Scientist: The site we want to cover mixes exposed aromatic and aliphatic side chains with charged groups and polar backbone, spread over strands and loops. How does a small helical protein bury the greasy parts while leaving the polar ones satisfied?

Colleague: That is the problem posed by this DUF4265 domain-containing protein from Actinomycetes. All the structures and effects we discuss come from computed models and interface scores, not from experiment.

Scientist: The target sequence is: MLNVTDIPAAEHPHSFPELTITRCCFSPAQSPFFTYGICYLDVVTIDSAHLVASVVQKSGHRTLRVALVADHQDRNQLHELLHGKVVEAALPHEWLQSTYLSVDLPPGTDPATLREALKAPAQAGALHWEIDS

The starting minibinder, 87 residues long, is: DLYRKLKKFRAYLKSIKFIGKSKVAAIALASIIEELYKELRKQVSDEDREFLDRLYNAAQKVLKEMANGKPNPKDFAEFMEILAKLQ

Co-folded model of the target and the binder:
Amino acid sequence: MLNVTDIPAAEHPHSFPELTITRCCFSPAQSPFFTYGICYLDVVTIDSAHLVASVVQKSGHRTLRVALVADHQDRNQLHELLHGKVVEAALPHEWLQSTYLSVDLPPGTDPATLREALKAPAQAGALHWEIDS
Amino acid sequence: DLYRKLKKFRAYLKSIKFIGKSKVAAIALASIIEELYKELRKQVSDEDREFLDRLYNAAQKVLKEMANGKPNPKDFAEFMEILAKLQ
């Protein structure tokens, strides 16, 4: 396993280390939940503060994000429904505080079943969703 | 403990600058910050509570504007200035 933090800066004065984005490499400040335009397996550079500085190569993955309305009465039912759909689709995913879902969409994946499940609740204002690439 | 909650709060606040045009991230982040703020407010000293309130209110203003698709650079700059004072 290559450790990019071991590369001496003096020997590479004009380059930042490259890193392939994986789930274990996200920081709280630049996570799939809160960083727009960076997806799983993208190749990025990191700066001296260990934050993504640029995207070198897009992987073709997309990210589907769903925010459940915090005070909505149906929130727990929506969580269970969406969780079931994501597990059924065998998609990599994470929940933050049971109210914010991030789903990885490998290249060529059509999340049609999940998108259909989101339609009525979104129209009712019970959740908000987006796909980022 | 209080220190761990403050570190988490600071990390979420720092993420505001990376959400870009994501209205969904703004909505989710606002909710998460509110929950942490409510707990932190009970635990910080009276002296620190005024600063916490200023920081929280500035962050929520920015997040509401982002969630509505109407980001305001002046409000964002004010928020970042206040955030920079958080150790």

How do they meet?

Colleague: The binder's first helix lies against a target loop, with Y12, S15 and I19 touching target F34, and F18 making a backbone hydrogen bond to target Y36. A short binder loop leads into the second helix, where V24, I27, A28 and I32 face the target's strands and nearby loops. Each round is compared with the parent sequence, meaning the best design so far.

Scientist: What happens with S22K/V24S?

Colleague: The pair is predicted to be very harmful, and the model can no longer place the binder reliably. In the parent sequence, loop residue S22 rests against target Y36 and hydrogen-bonds to E130, while V24 nestles among target R65, A67, H128, W129 and E130. Serine offers that patch less nonpolar surface, and lysine may be too long for the loop position, but either change could be responsible.

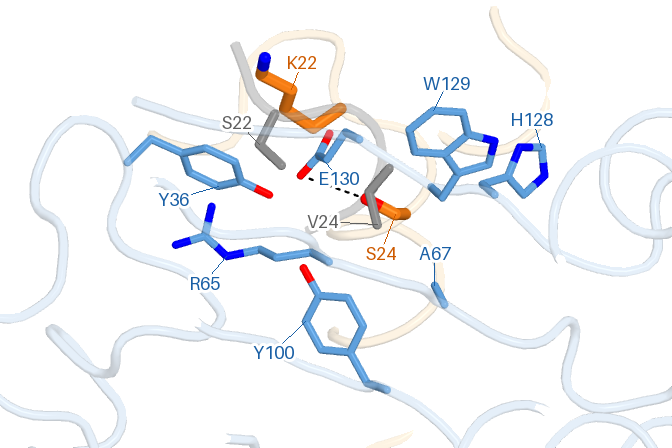
S22K/V24S is shown near target Y36, R65, H128 and E130, with old side chains gray, new ones orange and target residues blue. Each close-up shows one of several predicted models, with close polar atoms joined by dashes; some don't hold up in repeat predictions, and the text doesn't count them.

Scientist: And K14W, in the first helix?

Colleague: It is predicted to be harmless, with no gain. Lysine only grazes target A29, and so does tryptophan. A large ring presumably adds little where there is so little target to cover, so K14 stays.

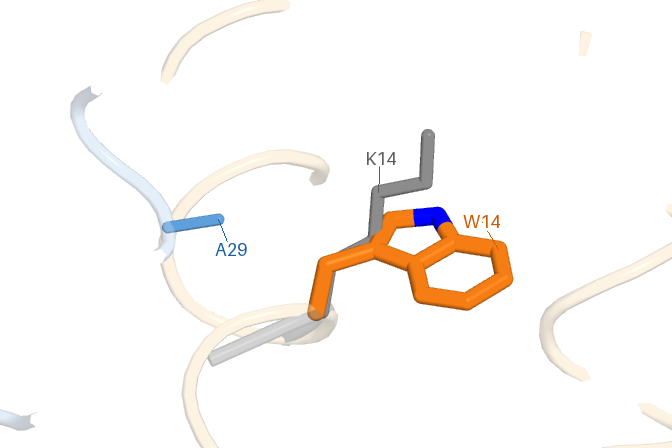
K14W is shown beside target A29.

Scientist: What about S22G/A25M?

Colleague: That is superior by the score and becomes the parent sequence. A25, in the second helix, hardly reaches the target, whereas methionine extends to target F33, F34, T35, Y36 and R65. Glycine gives up the serine's hydrogen bond to target E130, but the backbone of binder K23 and V24 now bonds to that glutamate. Binder I19 also eases away from target F34. Filling space with a flexible, nonpolar methionine is a plausible source of the gain, though the changes come together.

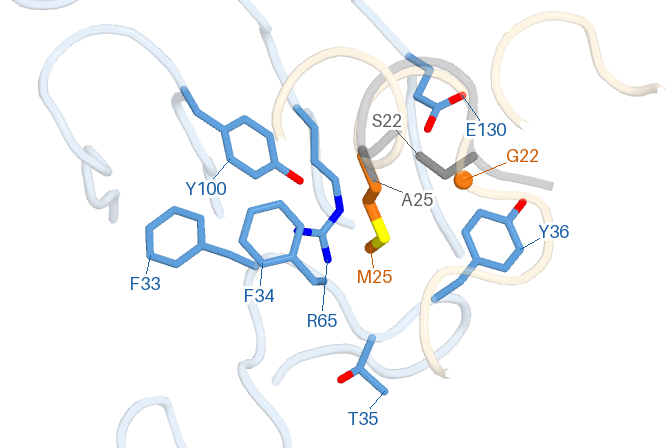
S22G/A25M is shown with target F33, F34, T35, Y36, R65 and E130.

Scientist: How does I19A/L29I fare?

Colleague: It is predicted to be severely damaging. I19, by now only brushing target F34 and Y36, loses touch as alanine, while position 29 still meets F34 as isoleucine. The binder shifts: its S31 gains hydrogen bonds to the target backbone, but its F18 loses target Q30, T35 and the backbone bond to Y36. These two side chains may help seat the helices around F34, so both are retained.

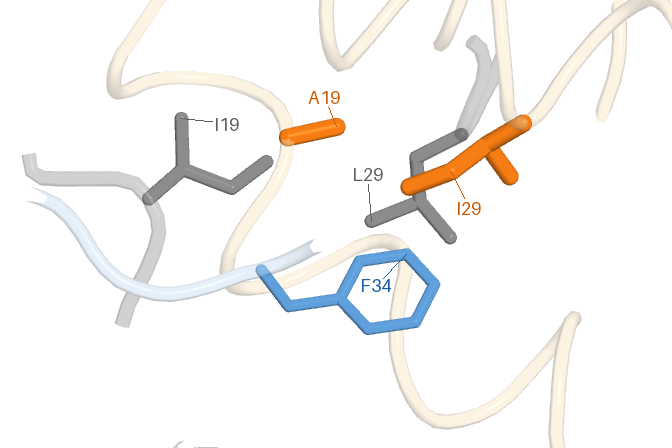
I19A/L29I is shown around target F34.

Scientist: What does S31Q do, further along the second helix?

Colleague: This change is predicted to be helpful and is carried forward. Serine scarcely reaches target A70. Glutamine lies against it and hydrogen-bonds to the backbone of both L68 and A70. Its extra length apparently delivers an amide, which can donate and accept hydrogen bonds, to backbone groups that are available as partners.

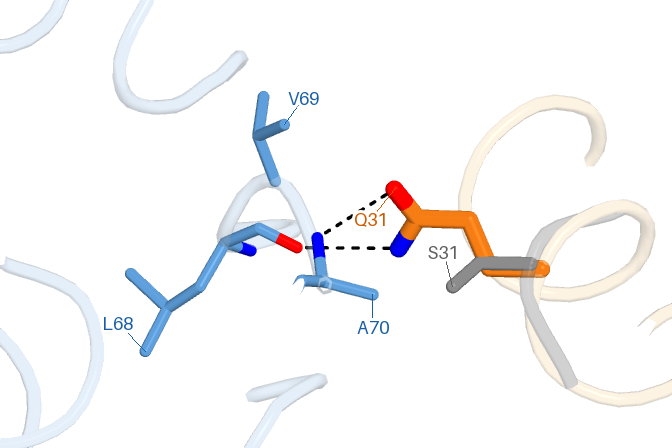
S31Q is shown beside target L68, V69 and A70.

Scientist: What comes of A28Y/L29M?

Colleague: The variant is far inferior by the score. Binder A28 touches only target Y100, while tyrosine also reaches F34, L96 and T99. Methionine at 29 keeps the leucine's contact with F34. However, binder I32 loses target L96. The ring may wedge into a space that is already snug, although the methionine could share the blame.

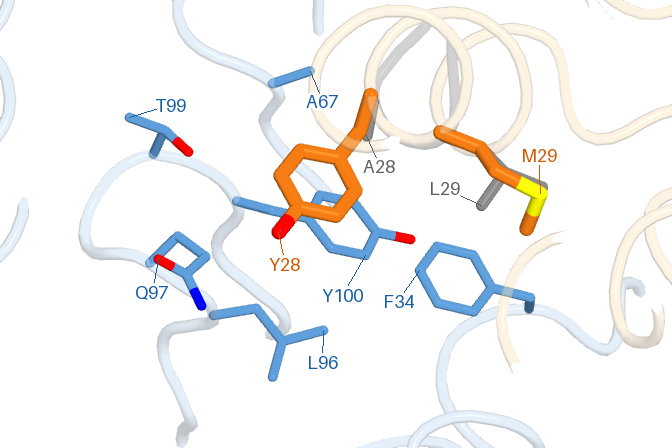
A28Y/L29M is shown among target F34, L96, T99 and Y100.

Scientist: And Y12W/G22N?

Colleague: Together they are predicted to be harmful. Tryptophan keeps the tyrosine's contact with target F34 and adds L96, and asparagine touches target Y36 and hydrogen-bonds to E130. Binder A28 and I32 also gain contact with F34. In exchange, binder K21 leaves target Y36, K23 loses its backbone bond to E130, and V24 leaves V66. The extra bulk may unsettle the loop region, but the contacts don't single out either change.

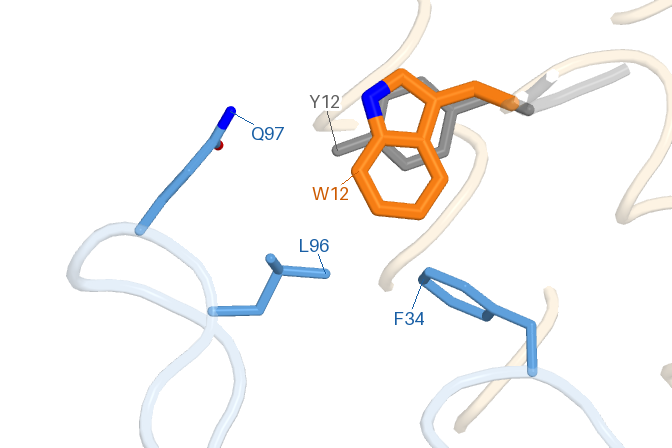
Y12W is shown near target F34, L96 and Q97.

Scientist: What about G22S/L83V?

Colleague: This pair is predicted to be advantageous and joins M25 and Q31 in the parent sequence. The restored serine again leans on target Y36 and hydrogen-bonds to E130, replacing the backbone bonds from binder K23 and V24. Position 83, in the fourth helix, makes no lasting target contact as leucine or valine. Serine is the more visible explanation, yet asparagine makes similar contacts in an inferior variant, and the valine could act through the binder's fold.

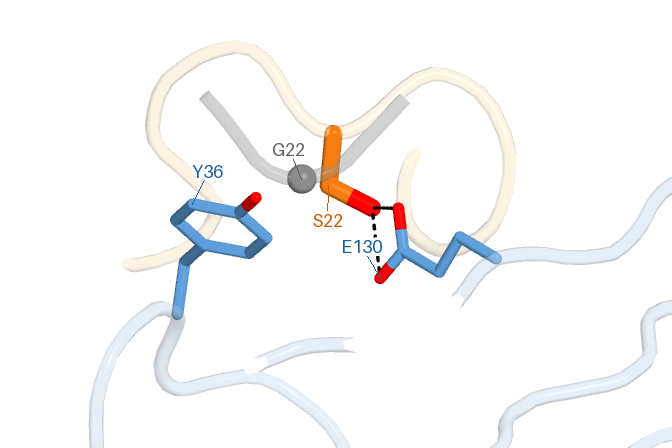
G22S is shown with target Y36 and E130.

Scientist: How about D46P/F79Q?

Colleague: They are predicted to be tolerated, without benefit, and are not kept. These positions in the third and fourth helices stay clear of the target before and after, and the only new contact is binder K14 with target A29. An unchanged interface says little about what losing a phenylalanine costs the binder's own stability.

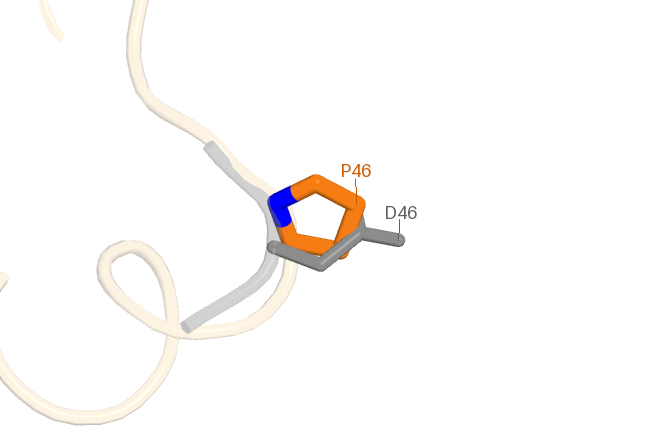
D46P is shown, with no target residue close enough to draw.

Scientist: And the charge reversal E81K?

Colleague: It is level with the parent sequence by the score, so E81 stays. Neither side chain engages the target from this spot on the fourth helix, which probably explains the indifference to charge.

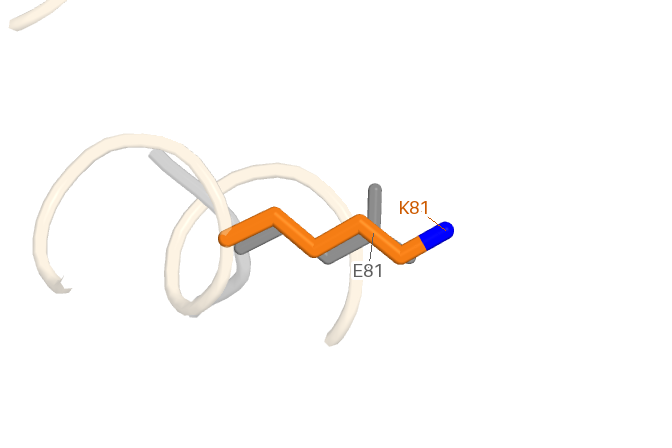
E81K is shown, with no target residue near enough to include.

Scientist: What happens with A28F/Q31H?

Colleague: That round is predicted to be strongly damaging. Phenylalanine goes beyond the alanine's contact with target Y100 to reach F34, L96 and Q97, and binder I32 loses L96, just as with tyrosine. Histidine still touches target A70 but loses V69 and both of the glutamine's backbone hydrogen bonds. Crowding and lost polar pairing could each contribute.

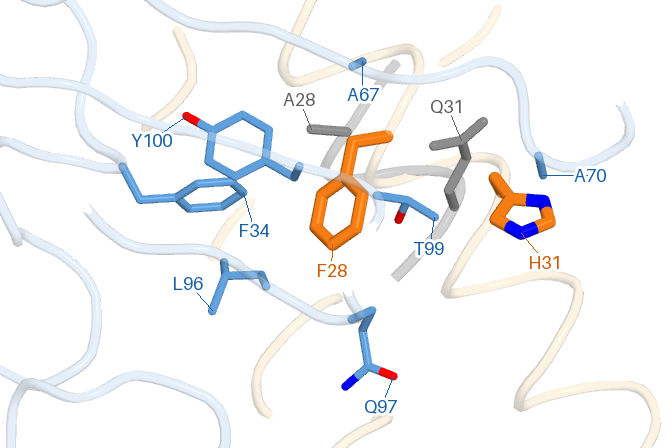
A28F/Q31H is shown with target F34, A70, L96, Q97 and Y100.

Scientist: What of L40I?

Colleague: It is predicted to be harmless but no improvement, and leucine remains. This part of the second helix makes no persistent contact with the target, and the swap preserves size and nonpolar character.

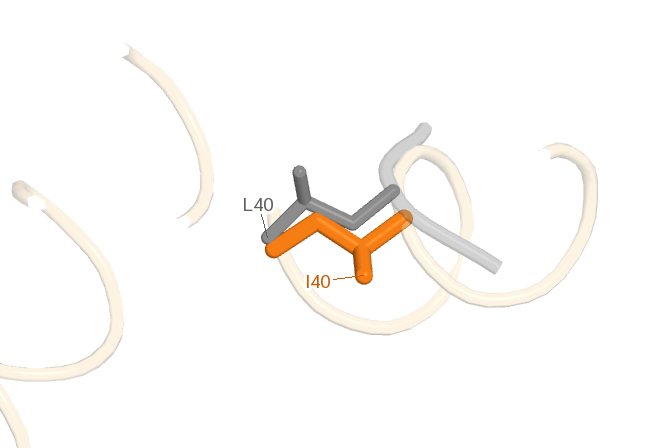
L40I is shown, with no target residue within drawing distance.

Scientist: How does F18H/M25L compare?

Colleague: By the score it is greatly inferior. Histidine keeps the backbone bond to target Y36 and the contact with T35, but loses the phenylalanine's contacts with Q30 and L51. Leucine still meets target F34, Y36 and R65, while trading T35 for Y100. A smaller, more polar ring and a branched chain probably fit this loop less closely, though their effects can't be separated.

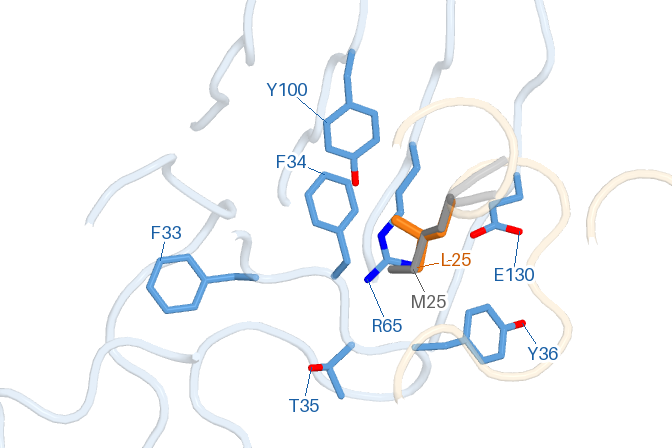
M25L is shown among target F34, T35, Y36, R65 and Y100.

Scientist: And E47K, in the third helix?

Colleague: It is predicted to be tolerated and leaves the ranking about the same, so it is not adopted. Neither glutamate nor lysine has a regular partner on the target here.

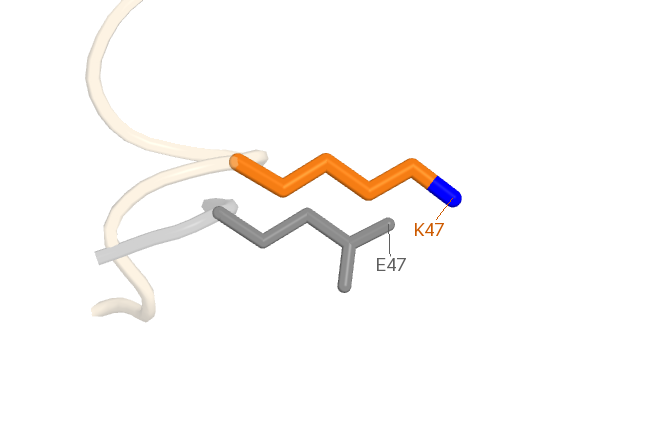
E47K is shown, with no target residue close enough to appear.

Scientist: What does V24R do?

Colleague: On its own it is predicted to be highly damaging, leaving no trustworthy model of the complex. Valine fits among target R65, V66, A67, H128, W129 and E130. Arginine might seem a partner for E130, but it probably cannot fit its long, charged side chain into that hollow, particularly beside R65.

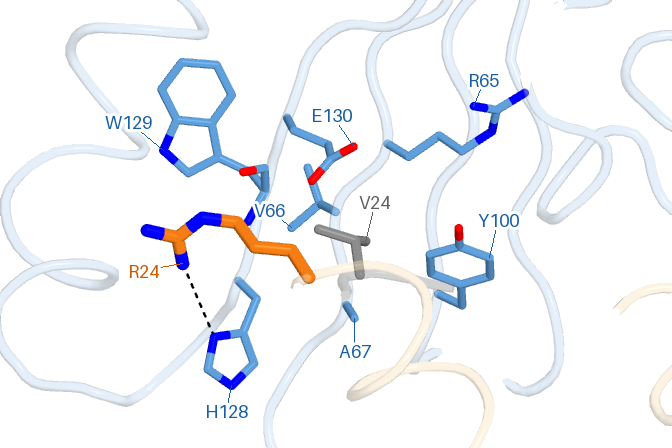
V24R is shown with target R65, V66, A67, H128, W129 and E130.

Scientist: And V24I/M25E?

Colleague: This is predicted to be very harmful too, again with no dependable placement of the binder. Isoleucine adds just one carbon to the valine's site, while glutamate puts a charge where methionine lies against target F34, T35, Y36 and R65. Burying that charge could be costly even near an arginine, so we can't conclude that isoleucine alone is unsuitable.

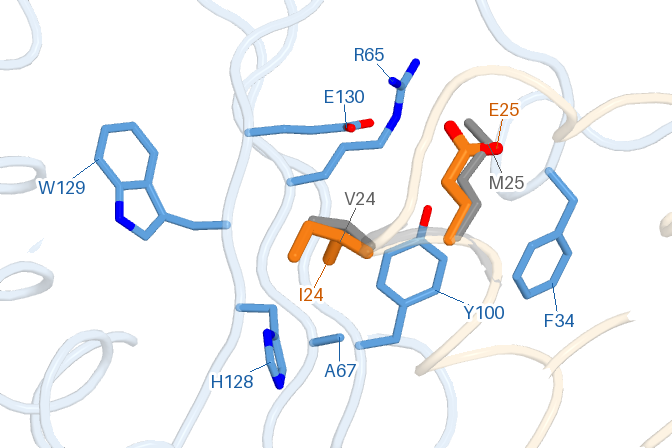
V24I/M25E, laid onto the earlier design's pose, is shown near target F34, R65, A67, H128 and E130.

Scientist: What about I19A alone?

Colleague: It is inferior by the score. In the current parent sequence, I19 rests against target F34, and alanine is too short to keep that contact. This supports a real role for nonpolar bulk at the end of the first helix.

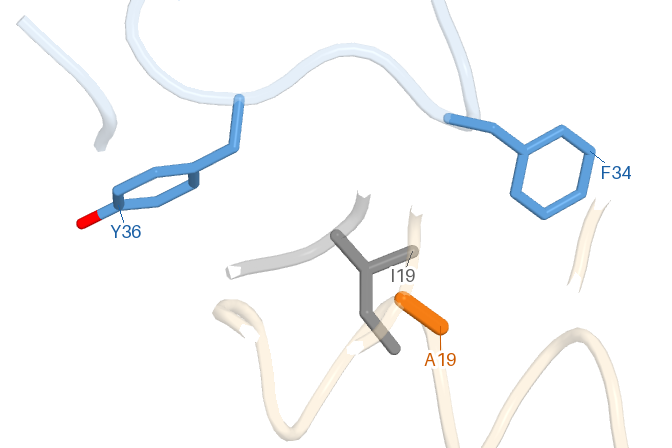
I19A is shown near target F34 and Y36.

Scientist: And A11P/Q31S?

Colleague: The combination is predicted to be severely harmful. Alanine at 11 is clear of the target, and proline gains a contact with target P28, but it lacks the backbone NH that a helix normally needs. Serine at 31 only skims target A70, giving up V69 and the backbone bonds to L68 and A70. That reverses a helpful change, and proline may add strain.

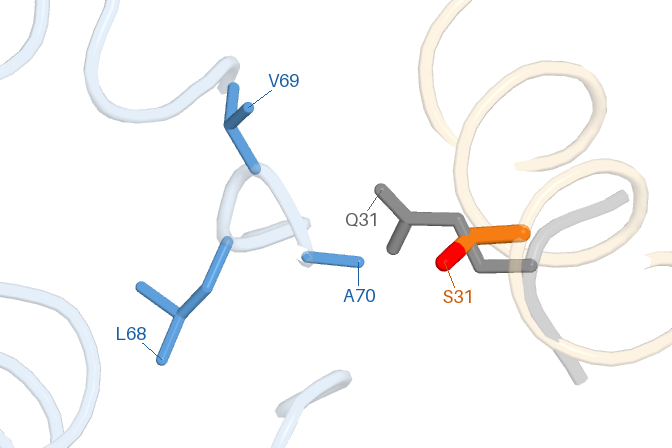
Q31S is shown beside target L68, V69 and A70.

Scientist: Which design comes out best overall?

Colleague: The one carrying A25M/S31Q/L83V, with serine back at 22. It is far superior to the start by the score, and its interface is predicted with confidence.

Its sequence is: DLYRKLKKFRAYLKSIKFIGKSKVMAIALAQIIEELYKELRKQVSDEDREFLDRLYNAAQKVLKEMANGKPNPKDFAEFMEIVAKLQ

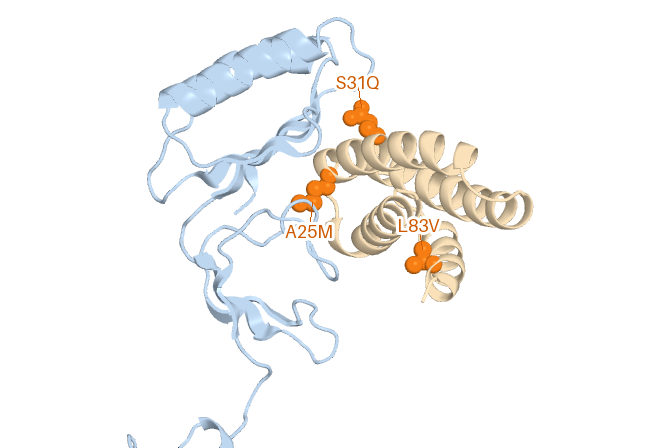
The whole final complex is shown with the target pale blue, the binder pale orange and side chains that differ from the start as orange spheres.

Scientist: So what does this target want from a binder?

Colleague: The predictions favor nonpolar cover for target F34 from binder Y12, I19, M25 and L29, with the flexible M25 also spanning T35, Y36 and R65. They favor phenylalanine at binder position 18 against the same loop, a compact valine at 24 against the strands, and a small A28 that leaves I32 in reach of target L96. The preferred polar partners are binder S22 for target E130 and Q31 for the backbone of L68 and A70.

They argue against arginine at 24 and shortening 19 or 31. From paired changes, and so less firmly, they also disfavor aromatic rings at 28, a polar ring at 18, charge at 25 and proline within the first helix. Changing surface charges far from the site offers no predicted gain.